# Mutating a nanobody against ribosomal protein bS6

The target was small ribosomal subunit protein bS6 from Candidatus Desantisbacteria.

Target sequence: MLRNYECVLVLDVVATDEEKEGIIQKIKEMLIQNQGEIEKVEEWGKRALAYSIKKKNEGNYLWLALKGNPELVKDMESYLKLNERILRHLILTRKVPAKIKIQKVKPKEMSANEQR

Starting nanobody, numbered sequentially rather than by an antibody scheme: QVQLQESGGGLVQPGGSLRLSCAASGSTSRIIFMGWYRQVPGKERELVATINRGGTPLFADSARGRFTISRGNAKNTVYLQMNNLKPEDTAVYYCWSLKMDINEGGTWGQGTQVTVSS

Predicted starting complex, target first:
Amino acid sequence: MLRNYECVLVLDVVATDEEKEGIIQKIKEMLIQNQGEIEKVEEWGKRALAYSIKKKNEGNYLWLALKGNPELVKDMESYLKLNERILRHLILTRKVPAKIKIQKVKPKEMSANEQR
Amino acid sequence: QVQLQESGGGLVQPGGSLRLSCAASGSTSRIIFMGWYRQVPGKERELVATINRGGTPLFADSARGRFTISRGNAKNTVYLQMNNLKPEDTAVYYCWSLKMDINEGGTWGQGTQVTVSS
């Protein structure tokens, strides 16, 4: 049974466009193998991190809307954990509590007020 | 603000070939995938093939080995070469693109009919 997921990726800012697109390509490959799809990709851009991750103080944020079966989460976790360009990732079901409906805040606005 | 125009559909005998093309226009610079989906009446659209900006293709199992996908020299046109066509390939084929942008999602063409008659 297909479910809706959101995935936030915090990439090392040194990741090239080719590396970033390669990550998105790999995610799409896993989705197709699991009868899923990428519905949307948003680049939220470079942001300061609230604390250092792997000695980095900035990250480049990507957000993806995904559709797939629950086995997708396991496959994605394994891949995302091993990729050196991915500083942090988060995979959530799309059922966001009604009080949290601001996940598409523009990067510039968030970087001014965000301590990530 | 991406517009997609498909062409190349038509009627073909089993075992025959068709080449579909799709031209993207408008604000195309942030397109990360272009490709093709197909739809049989009464069913959901299904993936056929995509190609990323670097030229790396991805195929559904039903298309693997028989179809190829490529980009034109200007990178705003995508081609689907369909060989050894079978009656089950009969469908409306839709060009699709996905743009990396916080204000836009994917875009669909109007569709082109492919009919494999037996």

All structures came from models, and their effects on binding were predicted rather than measured.

## Round 1: T50->Y/P57->Q

The CDR2 mutations T50->Y/P57->Q made predicted affinity fall far below that of the starting design. Binder T50 had rested against K28 in the target's helix, while P57 only grazed target Q25. The variant could not be placed reliably, so its contacts were unknown. Tyrosine may have been too bulky for the space beside K28, but removing proline could also have loosened the binder's backbone.

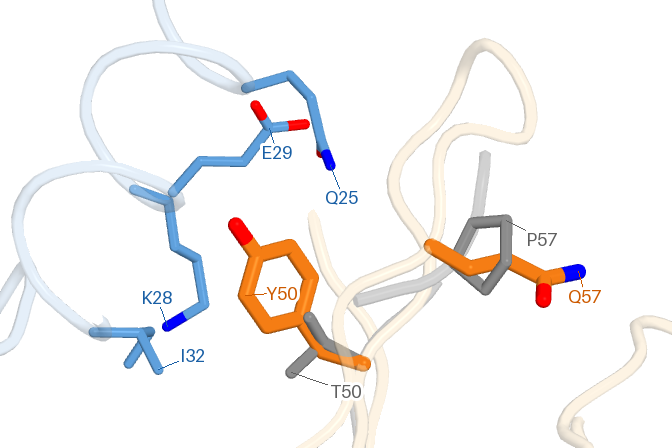
T50->Y/P57->Q laid onto the earlier pose, with old side chains in gray, new ones in orange, and target Q25, K28, E29 and I32 in blue. These views use one predicted model apiece and draw its polar contacts as dashes; the text follows the consensus of the predictions, so the two can differ.

## Round 2: L58->I

With L58->I in CDR2, the nanobody outperformed the starting design in silico. Leucine had lain against K28, E29 and I32 of the target helix. Isoleucine kept these contacts and also reached target Q25. Both side chains are hydrophobic and equal in size, but isoleucine branches closer to the backbone, which probably fitted this surface more closely. The variant became the running best.

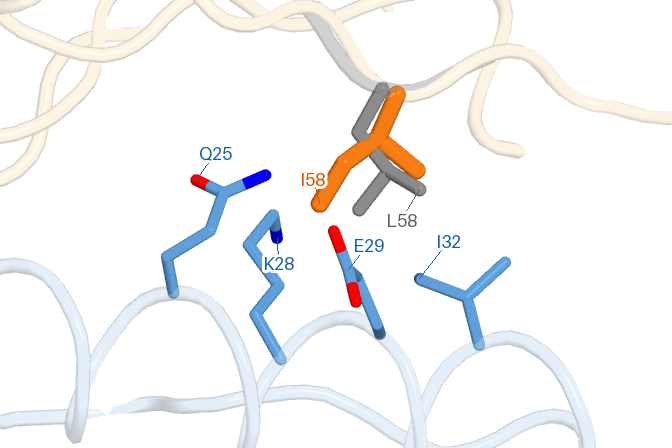
L58->I beside target Q25, K28, E29 and I32.

## Round 3: L98->V/D101->R

After L98->V/D101->R in CDR3, the modelled interaction got much weaker than in the running best. Binder L98 had made hydrophobic contact with target I38, and the backbone of D101 had hydrogen-bonded to that of V41, in a target strand. No dependable pose emerged. Valine may have fallen short of I38, or the charge reversal may have disturbed the loop; the pair did not separate these possibilities.

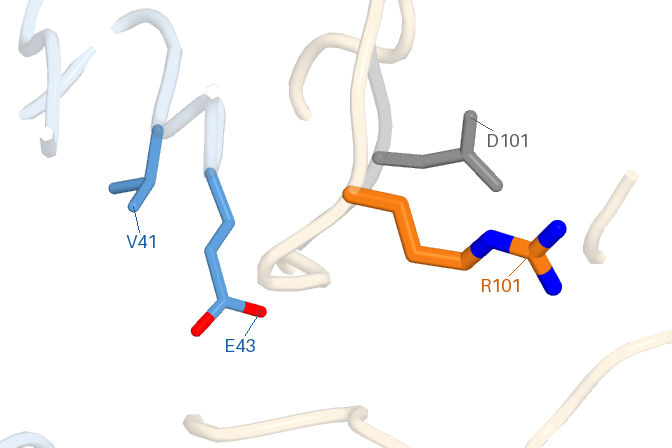
D101->R with target V41 and E43.

## Round 4: D101->F

D101->F left predicted affinity about level with the running best, and was not kept. Phenylalanine preserved the hydrogen bond to target V41, as a bond between backbones needs no particular side chain. The neighboring binder residue I102 gained contact with target E42, but neither this nor the aromatic ring brought a net benefit.

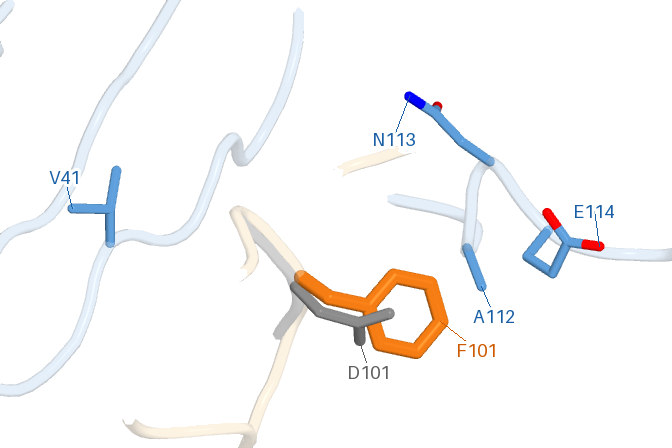
D101->F with target V41, A112, N113 and E114, the old binder laid onto the new pose.

## Round 5: G105->E

The CDR3 mutation G105->E underperformed the running best in silico by a wide margin. Glycine had only brushed target E39 and K40. Glutamate found no lasting partner, and the nanobody adopted a different pose. The loop may have needed glycine's backbone freedom, or may not have tolerated a negative charge near E39.

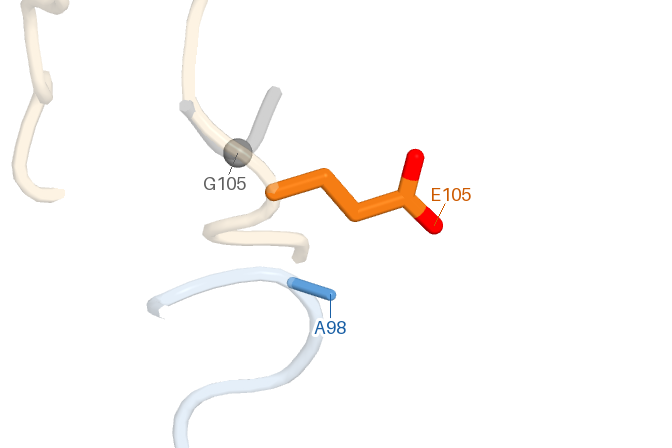
G105->E with target A98, the old binder superimposed on the new pose.

## Round 6: R53->I

When R53->I was introduced in CDR2, predicted affinity fell relative to the running best. Arginine had lain against E21 of the target helix and formed a salt bridge with it. In the variant's altered pose, isoleucine met target W44 and R47 instead. An uncharged side chain cannot form that bridge, and the new contacts apparently did not make up for it.

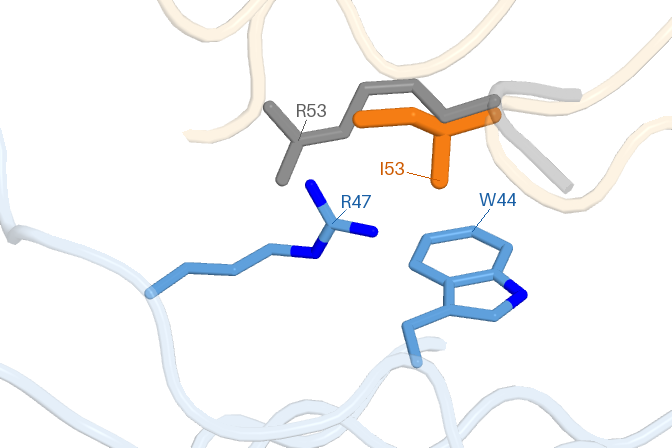
R53->I with target W44 and R47, the old binder laid onto the new pose.

## Round 7: D101->T

D101->T in CDR3 made the modelled interaction stronger. Threonine kept the same backbone hydrogen bond to target V41, so the contacts did not explain the gain. Losing the negative charge seemed insufficient, since phenylalanine had removed it too. One possibility was that threonine, which favors extended backbones, helped the loop lie along the target strand. The running best now carried L58->I/D101->T.

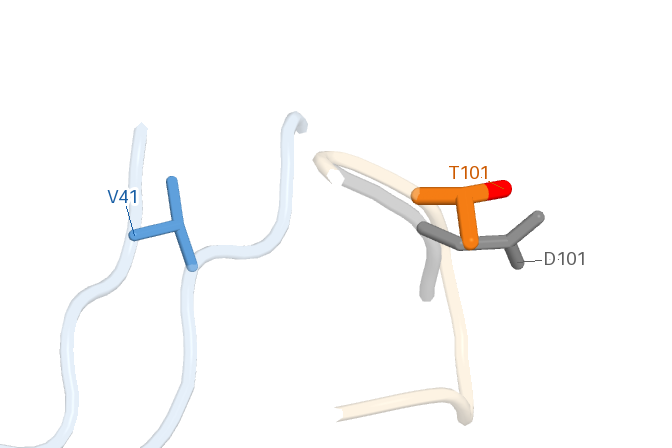
D101->T next to target V41.

## Round 8: T50->D/K99->W

Combining T50->D/K99->W, in CDR2 and CDR3 respectively, sent predicted affinity far below the running best. Binder T50 had contacted target K28, and K99 had lightly touched target V41. Aspartate might in principle pair with a lysine, but there was no trustworthy pose to show it. Both replacements of T50 had come with another mutation, so neither loss could be assigned to that position alone.

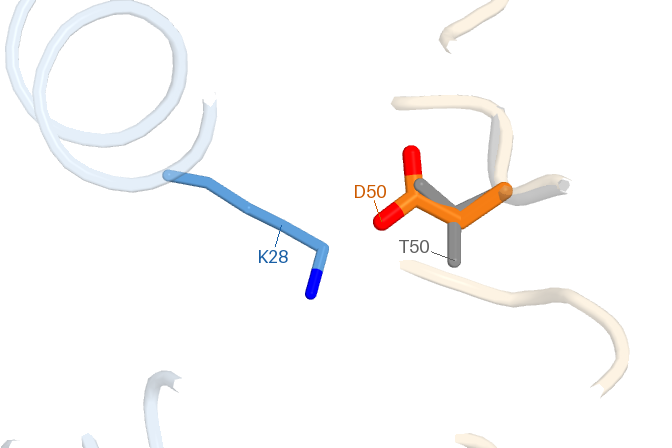
T50->D with target K28, the variant laid onto the earlier pose.

## Round 9: I102->L

With I102->L in CDR3, the modelled interaction stayed about as strong, and the running best was retained. Isoleucine had skimmed target E42 and E43, whereas leucine settled against E42. Binder G106 also gained a backbone hydrogen bond to target E39. Either hydrophobic isomer seemed acceptable here, and added contacts did not guarantee improvement.

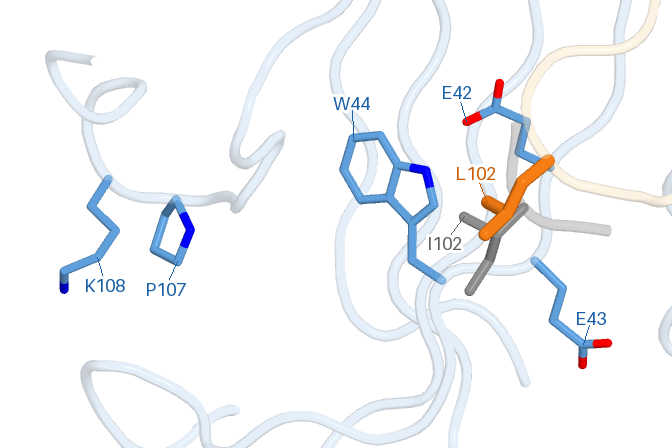
I102->L with target E42, E43, W44, P107 and K108.

## Round 10: F33->H

F33->H in CDR1 greatly underperformed the running best in silico. Phenylalanine had covered I24, Q25 and K28 on the target helix. Histidine stayed against K28 and hydrogen-bonded to Q25, but lost I24. Binder I32 also lost contact with target V41, as did binder T56 with Q25. A smaller, more polar ring probably could not replace the hydrophobic contact, even with a hydrogen bond in return.

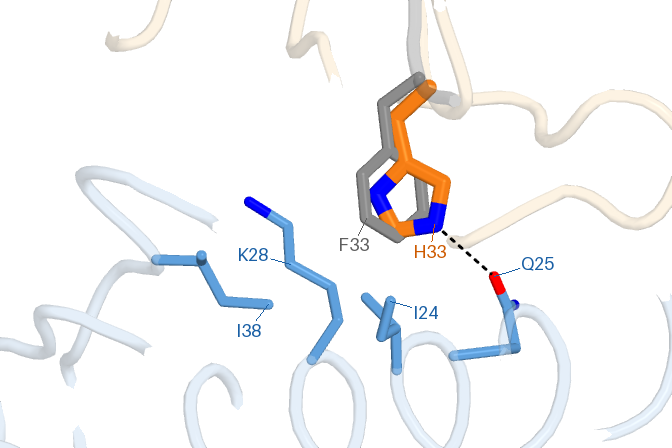
F33->H among target I24, Q25, K28 and I38.

## Round 11: T56->I

The CDR2 mutation T56->I roughly matched the running best in silico and was not carried forward. Isoleucine leaned on target Q25 as threonine had, suggesting that the hydroxyl group was dispensable. Binder R53 lost its close packing with target E21 but kept the salt bridge.

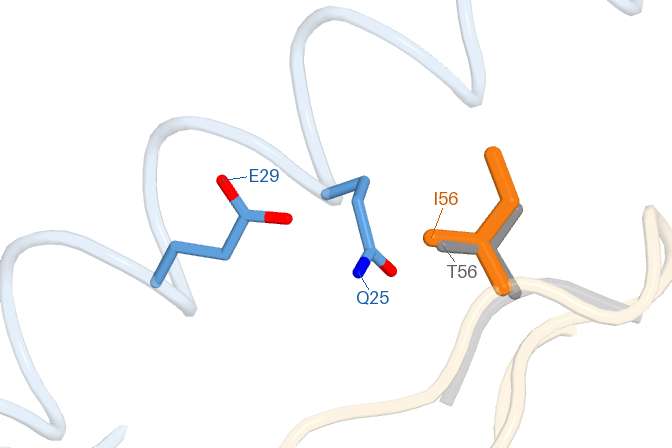
T56->I near target Q25 and E29.

## Round 12: P57->L/N103->G

With P57->L/N103->G, predicted affinity rose above the running best. In CDR2, leucine only grazed target Q25, just as proline had. In CDR3, asparagine's faint contact with target E42 gave way to a hydrogen bond from the glycine backbone. Binder I102 also reached target W44, and G106 formed a backbone hydrogen bond with target E39.

Glycine's flexibility may have let CDR3 settle along the strand, although neither mutation was tested alone. Both joined L58->I/D101->T in the running best.

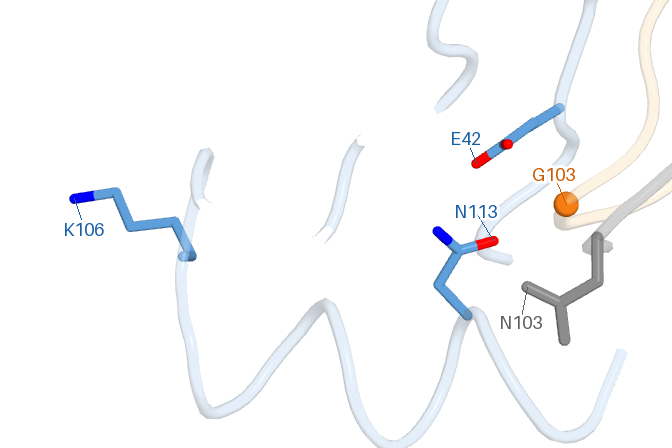
N103->G with target E42, K106 and N113.

## Round 13: L98->F

L98->F in CDR3 made the modelled interaction weaker than in the running best. Leucine had contacted target I38, and phenylalanine spread across I38, E39, K40 and V41. Elsewhere, however, binder I32 lost target V41, binder I102 lost target W44, and the bond from binder G106 to E39 disappeared. The larger ring seemed to gain its contacts by displacing its neighbors.

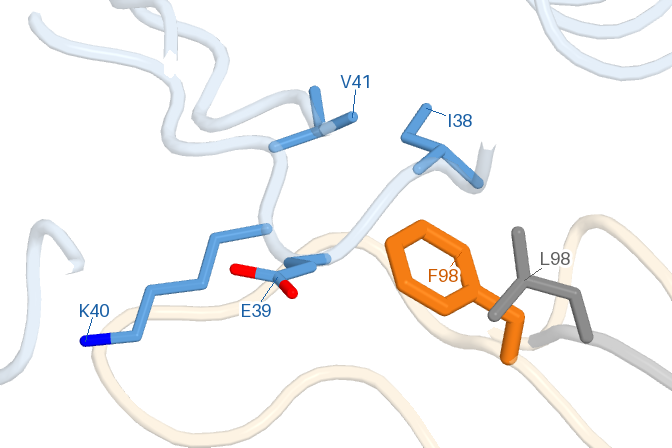
L98->F against target I38, E39, K40 and V41.

## Round 14: I32->R/I58->L

Following I32->R/I58->L, predicted affinity fell steeply from the running best. Binder I32, in CDR1, had nestled against target E21, I24 and V41, and binder I58 against Q25, K28 and E29. The variant had no convincing placement. Returning to leucine undid an earlier gain, and arginine may have put a charge on a largely hydrophobic patch, but their shares of the loss were unknown.

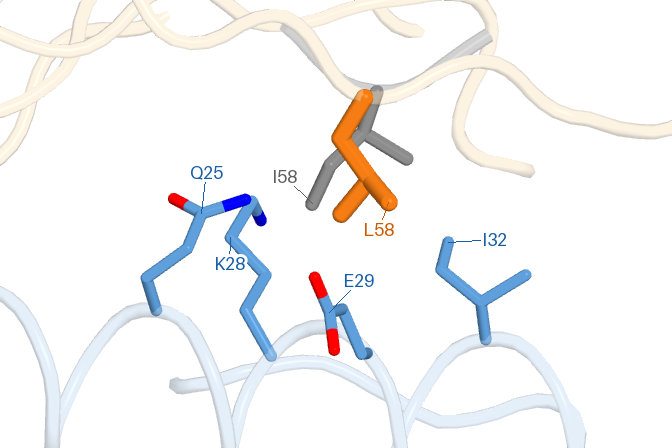
I58->L beside target Q25, K28, E29 and I32.

## Round 15: F33->W

On introducing F33->W in CDR1, the modelled interaction got far weaker than in the running best. Tryptophan retained target I24, Q25 and K28, added I38 and hydrogen-bonded to Q25, against which binder N52 now also rested. Meanwhile binder L98 lost I38, and binder R53 lost its packing with target E21. Together with the histidine result, this suggested a site closely matched to phenylalanine's size and nonpolar ring.

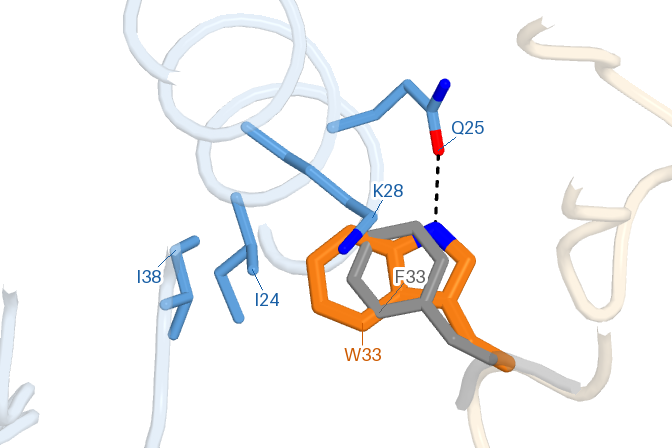
F33->W among target I24, Q25, K28 and I38.

## Round 16: G106->E

The CDR3 variant G106->E underperformed the running best in silico. The backbone hydrogen bond to target E39 survived, but the new carboxylate sat close to that of E39. Repulsion between the negative charges was the likely cost, perhaps along with reduced flexibility.

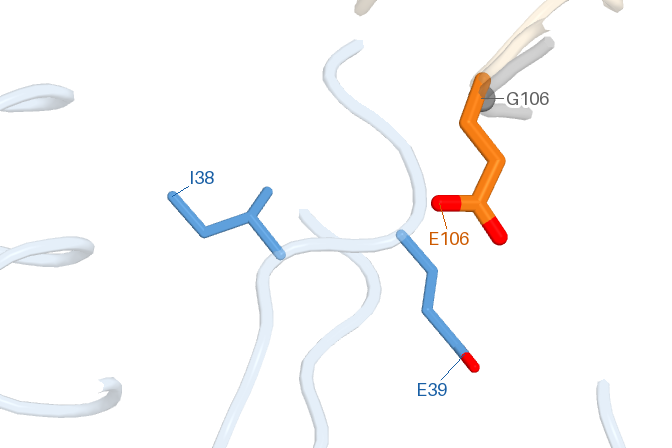
G106->E next to target I38 and E39.

## Round 17: M100->R/I102->T

M100->R/I102->T in CDR3 brought a large fall in predicted affinity from the running best. Methionine had lain against target V41 and E43. Arginine kept those contacts, reached E21 and formed salt bridges with target D17, E21 and E43, but also approached the positive target K20. Threonine lost isoleucine's contact with target W44 and scarcely reached E42.

Repulsion, the cost of stripping water from charged groups and lost hydrophobic contact may have outweighed the salt bridges. Neither mutation could be singled out.

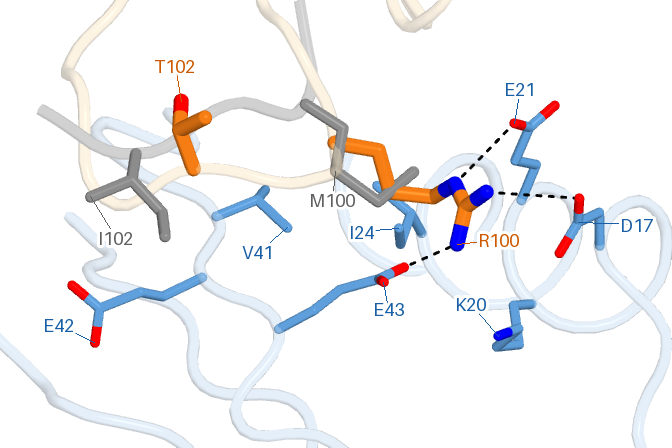
M100->R/I102->T with target D17, K20, E21, I24, V41, E42 and E43.

## Round 18: F33->Q/G103->E

The pair F33->Q/G103->E heavily underperformed the running best in silico. Binder F33 had covered target I24, Q25 and K28, and the G103 backbone had bonded to target E42. Without a reliable pose, any explanation remained tentative: glutamine removed the nonpolar ring from CDR1, while glutamate may have stiffened CDR3 and repelled E42.

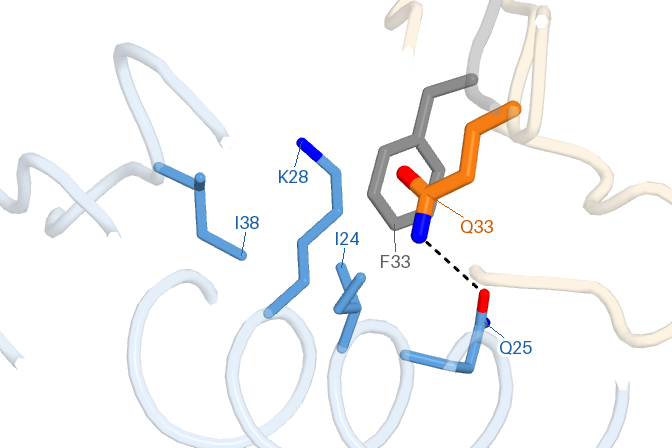
F33->Q with target I24, Q25, K28 and I38.

## The final design

The best design overall came from round 12 and carried P57->L/L58->I/D101->T/N103->G. It far outperformed the starting nanobody in silico, and its interface was predicted with confidence.

Final sequence: QVQLQESGGGLVQPGGSLRLSCAASGSTSRIIFMGWYRQVPGKERELVATINRGGTLIFADSARGRFTISRGNAKNTVYLQMNNLKPEDTAVYYCWSLKMTIGEGGTWGQGTQVTVSS

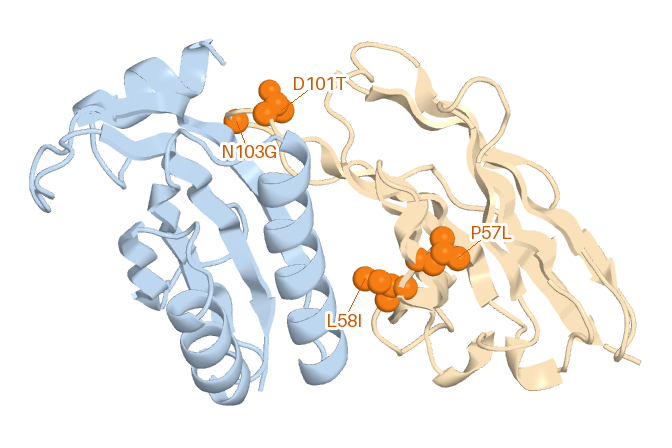
The whole final complex, with the target in pale blue, the binder in pale orange and side chains that differ from the start as orange spheres.

## What the predictions favored against bS6

On the target helix, the predictions favored closely fitted hydrophobic side chains: binder F33 over I24, Q25 and K28, and binder I58 over Q25, K28 and E29. A positive charge at binder R53 suited target E21, while position 56 accepted threonine or isoleucine. Binder I32 and T50 seemed worth keeping, though they were changed only in pairs. Binder Y37, L47, N52 and W96 also contacted the target but were never varied.

Along the target strand, the predictions favored a CDR3 that hydrogen-bonded through its backbone, with threonine at 101 and glycines at 103 and 106 meeting target V41, E42 and E39. Medium-sized hydrophobic residues, binder L98, M100 and I102, supplied the side-chain contacts.

The predictions disfavored a larger or more polar ring at binder position 33, an aromatic ring at 98, loss of the R53 salt bridge, and glutamate at 105 or 106 beside the acidic strand. New contacts at a mutated position were a poor guide to predicted affinity when existing ones were lost elsewhere.